Researcher: The target is 2-C-methyl-D-erythritol 2,4-cyclodiphosphate synthase from Malacoplasma iowae.

Target sequence: MILIGNSTDIHKIIEEKNSWQKLSGMIIKSDYKIVAHSDGDIILHSIIDAILGALGVGDIGEYFSDSDPKNKNINSLTMLQKVISIMHRCGFKINNVDITFISEHIMLANYKFEMRMLLRKILNCNNVSLKATRWEENKLLVQSNCSLILKSI

Starting minibinder: DEDEDGNLLFEKELKNGSTVYAFEEDGRLAVVVVIDYDEFQRFVDEDDDEEFAEFLEEVASGLREAGVSEEEIRKAIERLKEAYESMKRRR

Predicted starting complex, target first:
Amino acid sequence: MILIGNSTDIHKIIEEKNSWQKLSGMIIKSDYKIVAHSDGDIILHSIIDAILGALGVGDIGEYFSDSDPKNKNINSLTMLQKVISIMHRCGFKINNVDITFISEHIMLANYKFEMRMLLRKILNCNNVSLKATRWEENKLLVQSNCSLILKSI
Amino acid sequence: DEDEDGNLLFEKELKNGSTVYAFEEDGRLAVVVVIDYDEFQRFVDEDDDEEFAEFLEEVASGLREAGVSEEEIRKAIERLKEAYESMKRRR
Repeated sequence: MILIGNSTDIHKIIEEKNSWQKLSGMIIKSDYKIVAHSDGDIILHSIIDAILGALGVGDIGEYFSDSDPKNKNINSLTMLQKVISIMHRCGFKINNVDITFISEHIMLANYKFEMRMLLRKILNCNNVSLKATRWEENKLLVQSNCSLILKSI
Repeated sequence: DEDEDGNLLFEKELKNGSTVYAFEEDGRLAVVVVIDYDEFQRFVDEDDDEEFAEFLEEVASGLREAGVSEEEIRKAIERLKEAYESMKRRR
């Protein structure tokens, strides 16, 4: 059995020189910061949401509500590990993952190889694509799209 | 027969809960340090420069043991130093 998941995560960014951004489980240097209530790892969030969508069990906000004190300061890697556990209990594993990150100001080019290697390890899947592209306009937004296939164990 | 971790050269969990990975694909090396957020934040909150320096030495030692070049070790250490100093300023 094959399940298909898809997700989009969009956030505003603000200029903050010599700042940090957590993306794909890595901390990268950036002159822009993603405006978020969480750690702002929209790449991991899009993967989490796509898995939940493929399973048909809801979305990231339903599982990791900001109002639940158990979710206070939970990092996105921990959230992903919990969702992977749910996926395994449902009898599925990740077949392949395709991610597109869209940003005019936060550039992944120097990190994409490391990010892909880490994702392959944490997802236990070799077929991981991480693509980066630009808005082609001066937009203060970032977006992560994730499409994935789950396969029965 | 195992699922493929064939790109993974080295994985070491450090005493503070962070994990160092080294990956290789087609002659290209990737070194990644996944930081235990709570522990790294604790170094920053306590302004514990000595304990942070010990953490950096543990990372460098693990990477050296894995055969990572001194140039790549230096790059990884510099990223961690910049992160620590930036987080201290935002405190």

Modeller: Every structure and binding effect here is computed, not measured.

Researcher: What does Tyr37Trp do in the binder's first helix? The tyrosine only grazes target Asn75.

Modeller: It is predicted to be advantageous, so this design becomes the template, the basis for further edits. The tryptophan rests against target Trp20 and Lys22, its larger ring probably reaching surface that tyrosine misses.

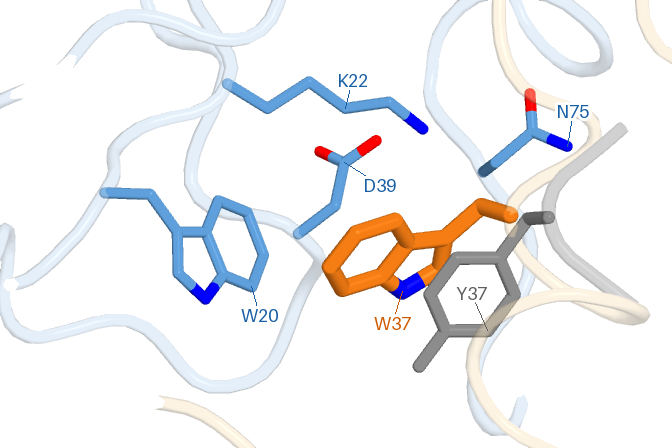
Tyr37Trp, with the old side chain gray, the new one orange, and target Trp20, Lys22, Asp39 and Asn75 blue. Each close-up shows one of several predicted models, with close polar atoms joined by dashes; the description keeps to bonds found in a majority of the models.

Researcher: And Glu25Asp in the second strand? The glutamate lies against target Phe113 and Met117 and forms salt bridges with Arg116 and Arg120.

Modeller: The edit is predicted to be tolerated, leaving the template unchanged. Aspartate keeps all those contacts, so a shorter acid apparently suffices.

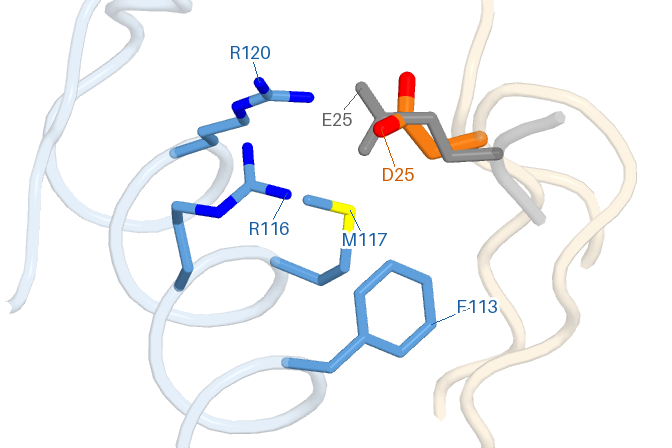
Glu25Asp beside target Phe113, Arg116, Met117 and Arg120.

Researcher: What about Glu11Lys/Ser86Phe? Glu11, in the first strand, pairs with target Lys121, while Ser86, in the third helix, brushes target Asn18 and Trp20.

Modeller: Together they are predicted to be damaging and are dropped. Phe86 covers target Asn18, Ser19 and Trp20, but the salt bridge disappears, as does binder Asn7's hydrogen bond to target Arg120. Either charge repulsion or the added bulk could be responsible.

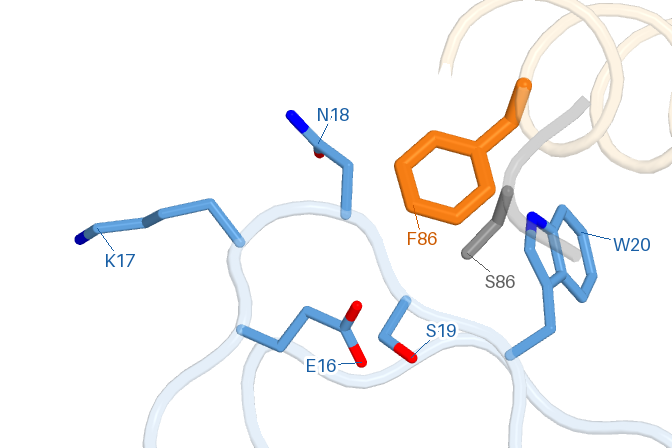
Ser86Phe near target Asn18, Ser19 and Trp20.

Researcher: How does Asp3Tyr fare? This aspartate, in the N-terminal loop, has no lasting target contact.

Modeller: It is predicted to be advantageous and joins the template. Tyr3 settles against target Arg120, Lys121, Asn124 and Cys125, and binder Glu2 gains a backbone hydrogen bond to target Asn126. The ring plausibly anchors the loop.

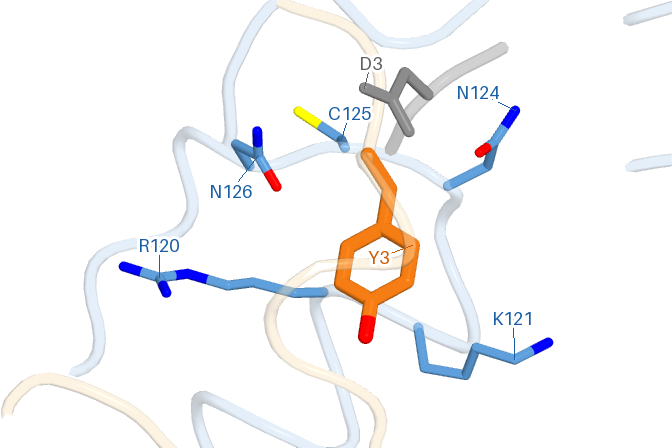
Asp3Tyr near target Arg120, Lys121, Asn124 and Cys125, with the old binder laid onto the new pose.

Researcher: And Tyr3Glu, replacing the ring that touches those target residues?

Modeller: That is predicted to be damaging, so Tyr3 stays. Glutamate finds no stable partner, and binder Glu2 loses its hydrogen bond. Both acids fall short here, suggesting that the site favors a broad aromatic surface.

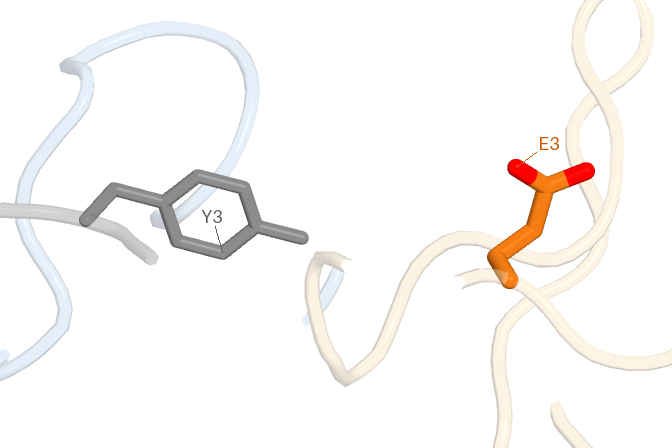
Tyr3Glu, with the old binder laid onto the new pose and no target residue close enough to draw.

Researcher: What of Asp1Asn/Glu4Asp/Arg79Gln/Arg90His? In the loop, Asp1 bonds backbone to backbone with target Asn126, which Glu4 skims. In the third helix, Arg79 touches target Trp20, while Arg90 touches target Glu16 and hydrogen-bonds to Lys17's backbone.

Modeller: The combination is predicted to be advantageous and becomes the template. Asn1 keeps the backbone bond and adds a hydrogen bond to target Asn95, Asp4 stays peripheral, Gln79 meets target Ile27, and His90 only grazes Glu16. The added bond may help, but no edit can be credited individually.

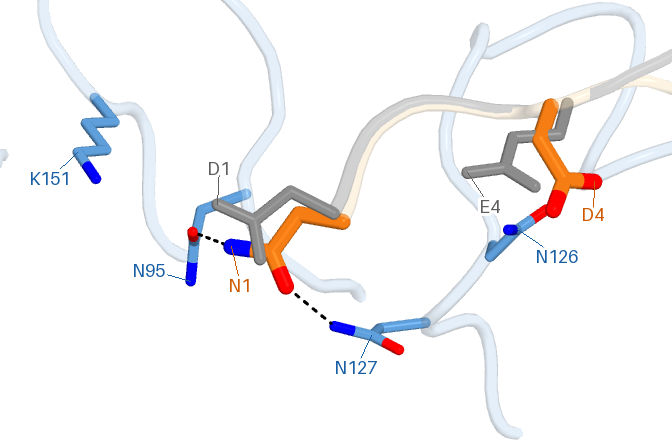
Asp1Asn/Glu4Asp near target Asn95, Asn126, Asn127 and Lys151.

Researcher: Met87, in the binder's third helix, leans on target Trp20. What does Met87Phe do?

Modeller: It is predicted to be tolerated, and the template keeps methionine. Phenylalanine meets the same tryptophan while nearby contacts reshuffle, so either hydrophobic side chain seems adequate.

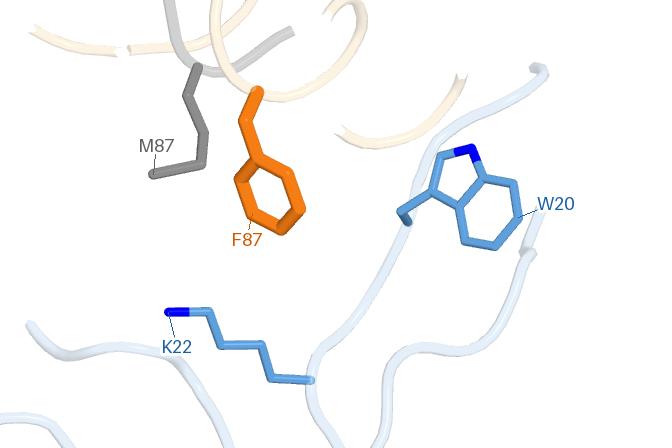
Met87Phe beside target Trp20 and Lys22.

Researcher: And Asn1Asp/Tyr3Asp/Trp37Glu? Asn1 bonds to target Asn95 and Asn126, Tyr3 occupies its site around target Asn124, and Trp37 touches target Lys22, Ile27 and Asn75.

Modeller: This design is predicted to be severely damaging and is discarded. Both loop positions lose their contacts. Glu37 forms a salt bridge with target Lys22 but sits near the like-charged Asp39. Lost aromatic packing and repulsion probably both contribute.

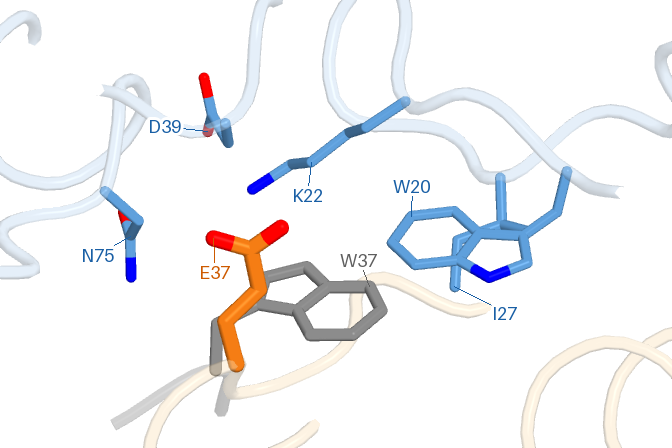
Trp37Glu among target Trp20, Lys22, Ile27, Asp39 and Asn75.

Researcher: How about Val32Ala/Ile35Leu? Val32, in the third strand, contacts target Met26 and Glu114, while Ile35, in the following loop, has no steady partner.

Modeller: The pair is predicted to be advantageous, and both enter the template. Ala32 scarcely reaches target Met26 and Leu118, whereas Leu35 fits against target Ile27. That hydrophobic contact may offset the lost packing, though the edits are not separated.

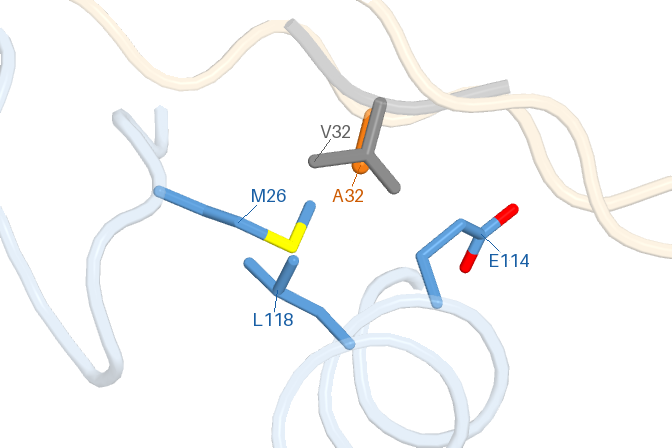
Val32Ala facing target Met26, Glu114 and Leu118.

Researcher: What happens with Asp4Glu/Phe23Leu/Ala32Asp/Ala83Thr? Asp4 has a backbone hydrogen bond to target Asn126, and Phe23, in the second strand, covers target Met117, Leu118 and Lys121. Ala32 skims target Met26 and Leu118, and Ala83, in the third helix, touches target Trp20.

Modeller: These are predicted to be strongly damaging, so the template stands. No reliable bound arrangement emerges to supply contacts. A charge facing hydrophobic surface and the loss of the phenyl ring are plausible causes.

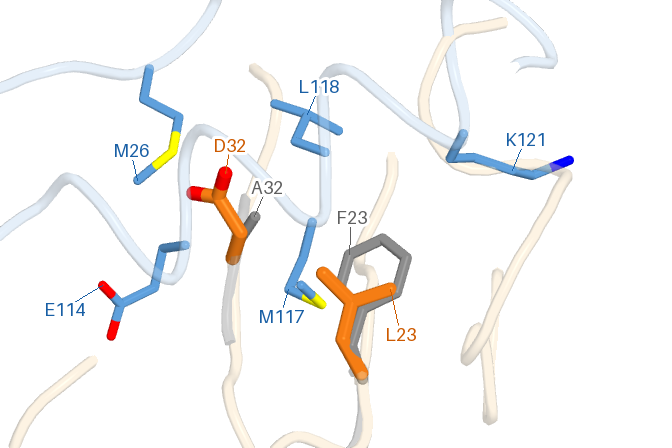
Phe23Leu/Ala32Asp laid onto the earlier design's pose, near target Met26, Met117, Leu118 and Lys121.

Researcher: And Arg28Tyr/Val31His/Val34Gln/Ser86Leu? Along the third strand, Arg28 touches target Phe113, Val31 grazes target Glu114, and Val34 meets target Leu118. Ser86 hydrogen-bonds to target Asn18's backbone.

Modeller: This set is also predicted to be highly damaging and is left behind. The binder's placement becomes uncertain. Polar replacements for the valines might disturb the sheet or its packing, and leucine lacks serine's hydroxyl, but the cause is unresolved.

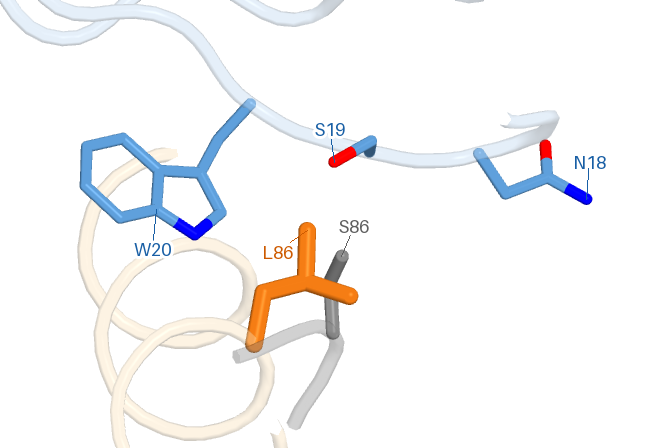
Ser86Leu near target Asn18, Ser19 and Trp20.

Researcher: What about Ala22Val/Ala32Val/Phe43Trp? Ala32 lightly touches target Met26 and Leu118. Ala22, in the second strand, and Phe43, in the first helix, make no persistent target contact.

Modeller: The trio is predicted to be advantageous and updates the template. Restored Val32 packs against target Met26, Glu114 and Leu118, while Val22 and Trp43 remain off the interface. Refilling that patch may help, as might changes within the binder's fold.

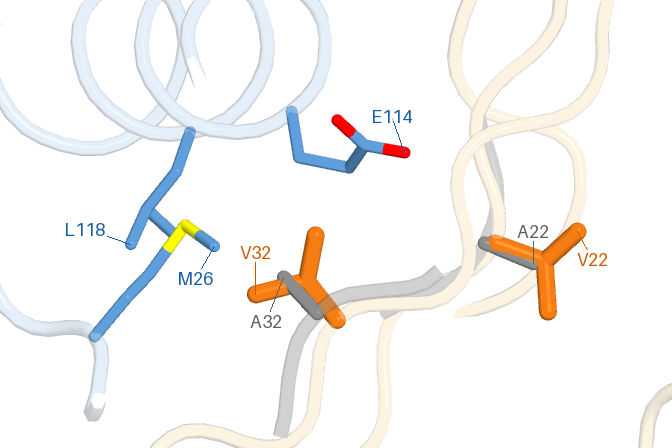
Ala22Val/Ala32Val with target Met26, Glu114 and Leu118.

Researcher: And Glu11Asp, shortening the acid paired with target Lys121?

Modeller: It is predicted to be tolerated, with no change of template. Aspartate hardly reaches the lysine, which suggests that this salt bridge contributes little.

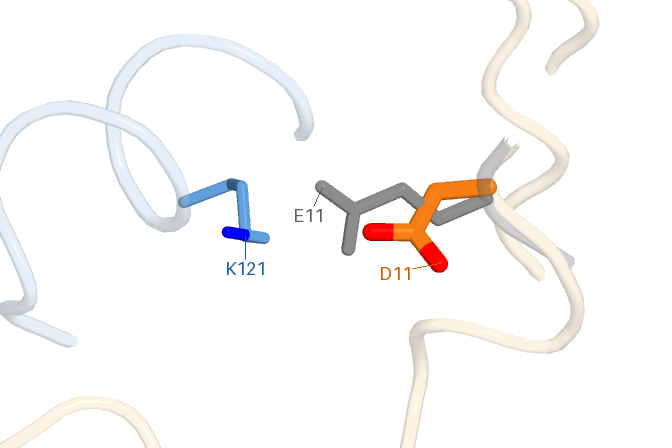
Glu11Asp beside target Lys121.

Researcher: Asp38, in the binder's first helix, brushes target Asn73. How does Asp38Asn fare?

Modeller: This too is predicted to be tolerated and is not adopted. Asparagine touches Asn73 and hydrogen-bonds to its backbone, but binder Trp37 loses contact with target Ile27, perhaps cancelling the gain.

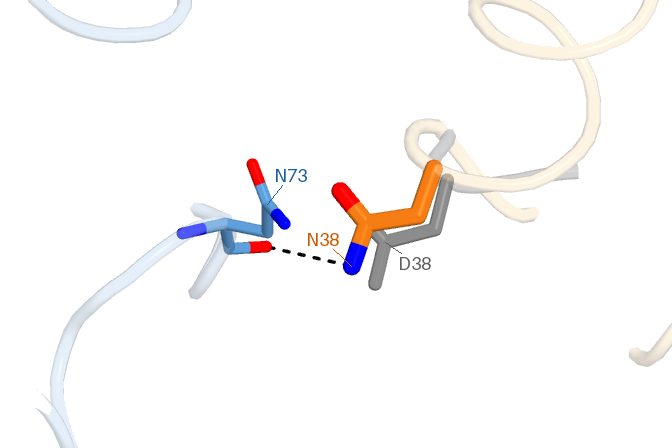
Asp38Asn beside target Asn73.

Researcher: What does Glu11Asp/Arg28Ala/Glu82Gly do? Glu11 pairs with target Lys121, and Arg28 touches target Phe113. Glu82, in the third helix, lies against target Trp20 and forms a salt bridge with Lys29.

Modeller: It is predicted to be damaging, so the template holds. Ala28 still touches Phe113, but Asp11 and Gly82 have no steady partners. Since Glu11Asp alone is neutral, Glu82Gly is a reasonable suspect, as glycine removes contacts and tends to loosen helices. Arg28Ala cannot be excluded.

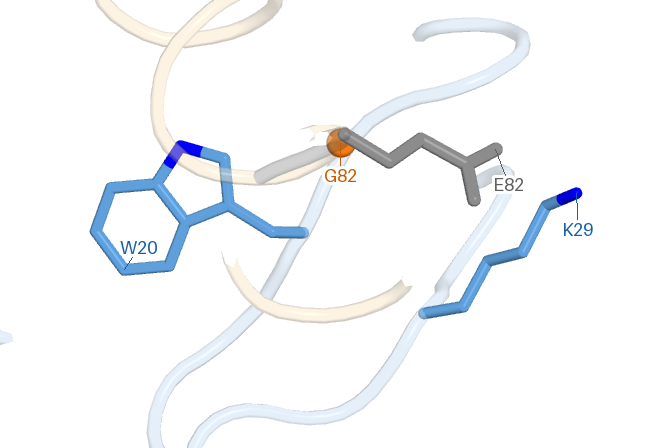
Glu82Gly near target Trp20 and Lys29.

Researcher: And Arg89Lys, in the third helix, where arginine just reaches target Asn18?

Modeller: The swap is predicted to be tolerated, and the template retains arginine. Lysine makes no lasting contact, but there seems little to lose here.

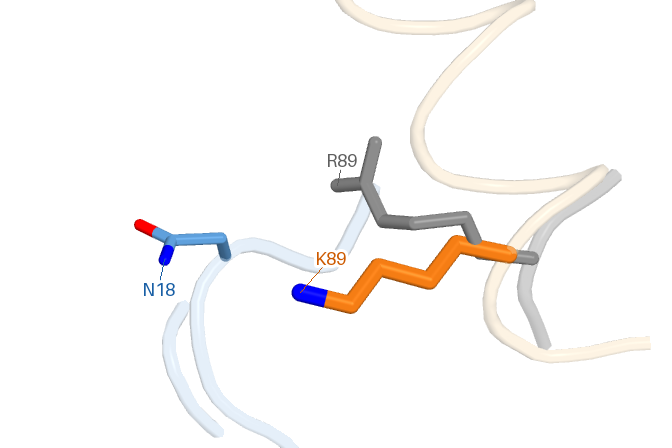
Arg89Lys near target Asn18.

Researcher: How about Leu80Lys in the same helix? The leucine grazes target Ile27.

Modeller: It is predicted to be tolerated, without displacing the template. Lysine lies against Ile27, presumably through its hydrocarbon stem, but the added contact brings no clear benefit.

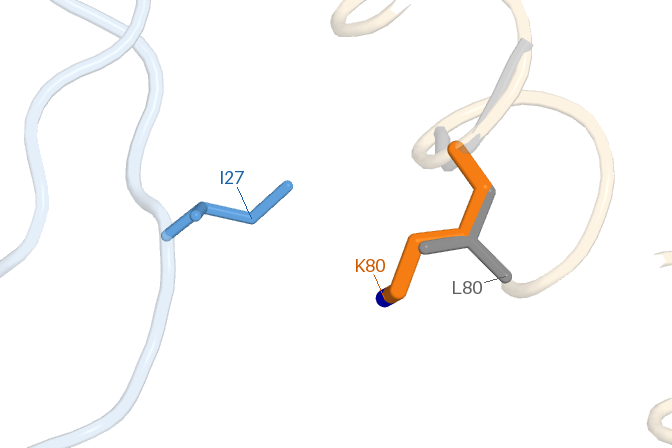
Leu80Lys beside target Ile27.

Researcher: Which design is best overall?

Modeller: The current template, carrying Asp1Asn/Asp3Tyr/Glu4Asp/Ala22Val/Ile35Leu/Tyr37Trp/Phe43Trp/Arg79Gln/Arg90His. It is predicted to be far better than the start, with a confidently modelled interface.

Its sequence: NEYDDGNLLFEKELKNGSTVYVFEEDGRLAVVVVLDWDEFQRWVDEDDDEEFAEFLEEVASGLREAGVSEEEIRKAIEQLKEAYESMKRHR

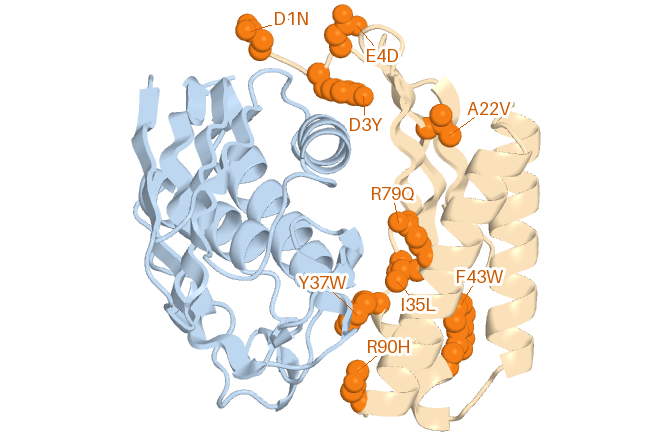
The final complex, with the target pale blue, the binder pale orange and side chains that differ from the start as orange spheres.

Researcher: What does this target want from a binder?

Modeller: The predictions most clearly favor two binder aromatics, each supported by a single edit: Tyr3 against target Arg120, Lys121, Asn124 and Cys125, and Trp37 beside target Lys22.

The favored designs also present a hydrophobic sheet face, with binder Tyr21, Phe23, Ala30, Val32 and Val34 covering the target helix around Phe113, Met117 and Leu118. Nearby, binder Leu35 meets target Ile27, and either acid at binder position 25 pairs with target Arg116 and Arg120. In the third helix, binder Gln79, Glu82 and Ala83 rest on target Trp20, and Ser86 hydrogen-bonds to target Asn18. Most of these roles are inferred from contacts and combined edits.

The predictions allow conservative swaps at binder positions 11, 38, 87 and 89, but disfavor an acid at position 3. Less certainly, because those edits come in groups, they argue against an acid at 37, polar residues at 31, 32 and 34, lysine at 11, glycine at 82 and bulky side chains at 86.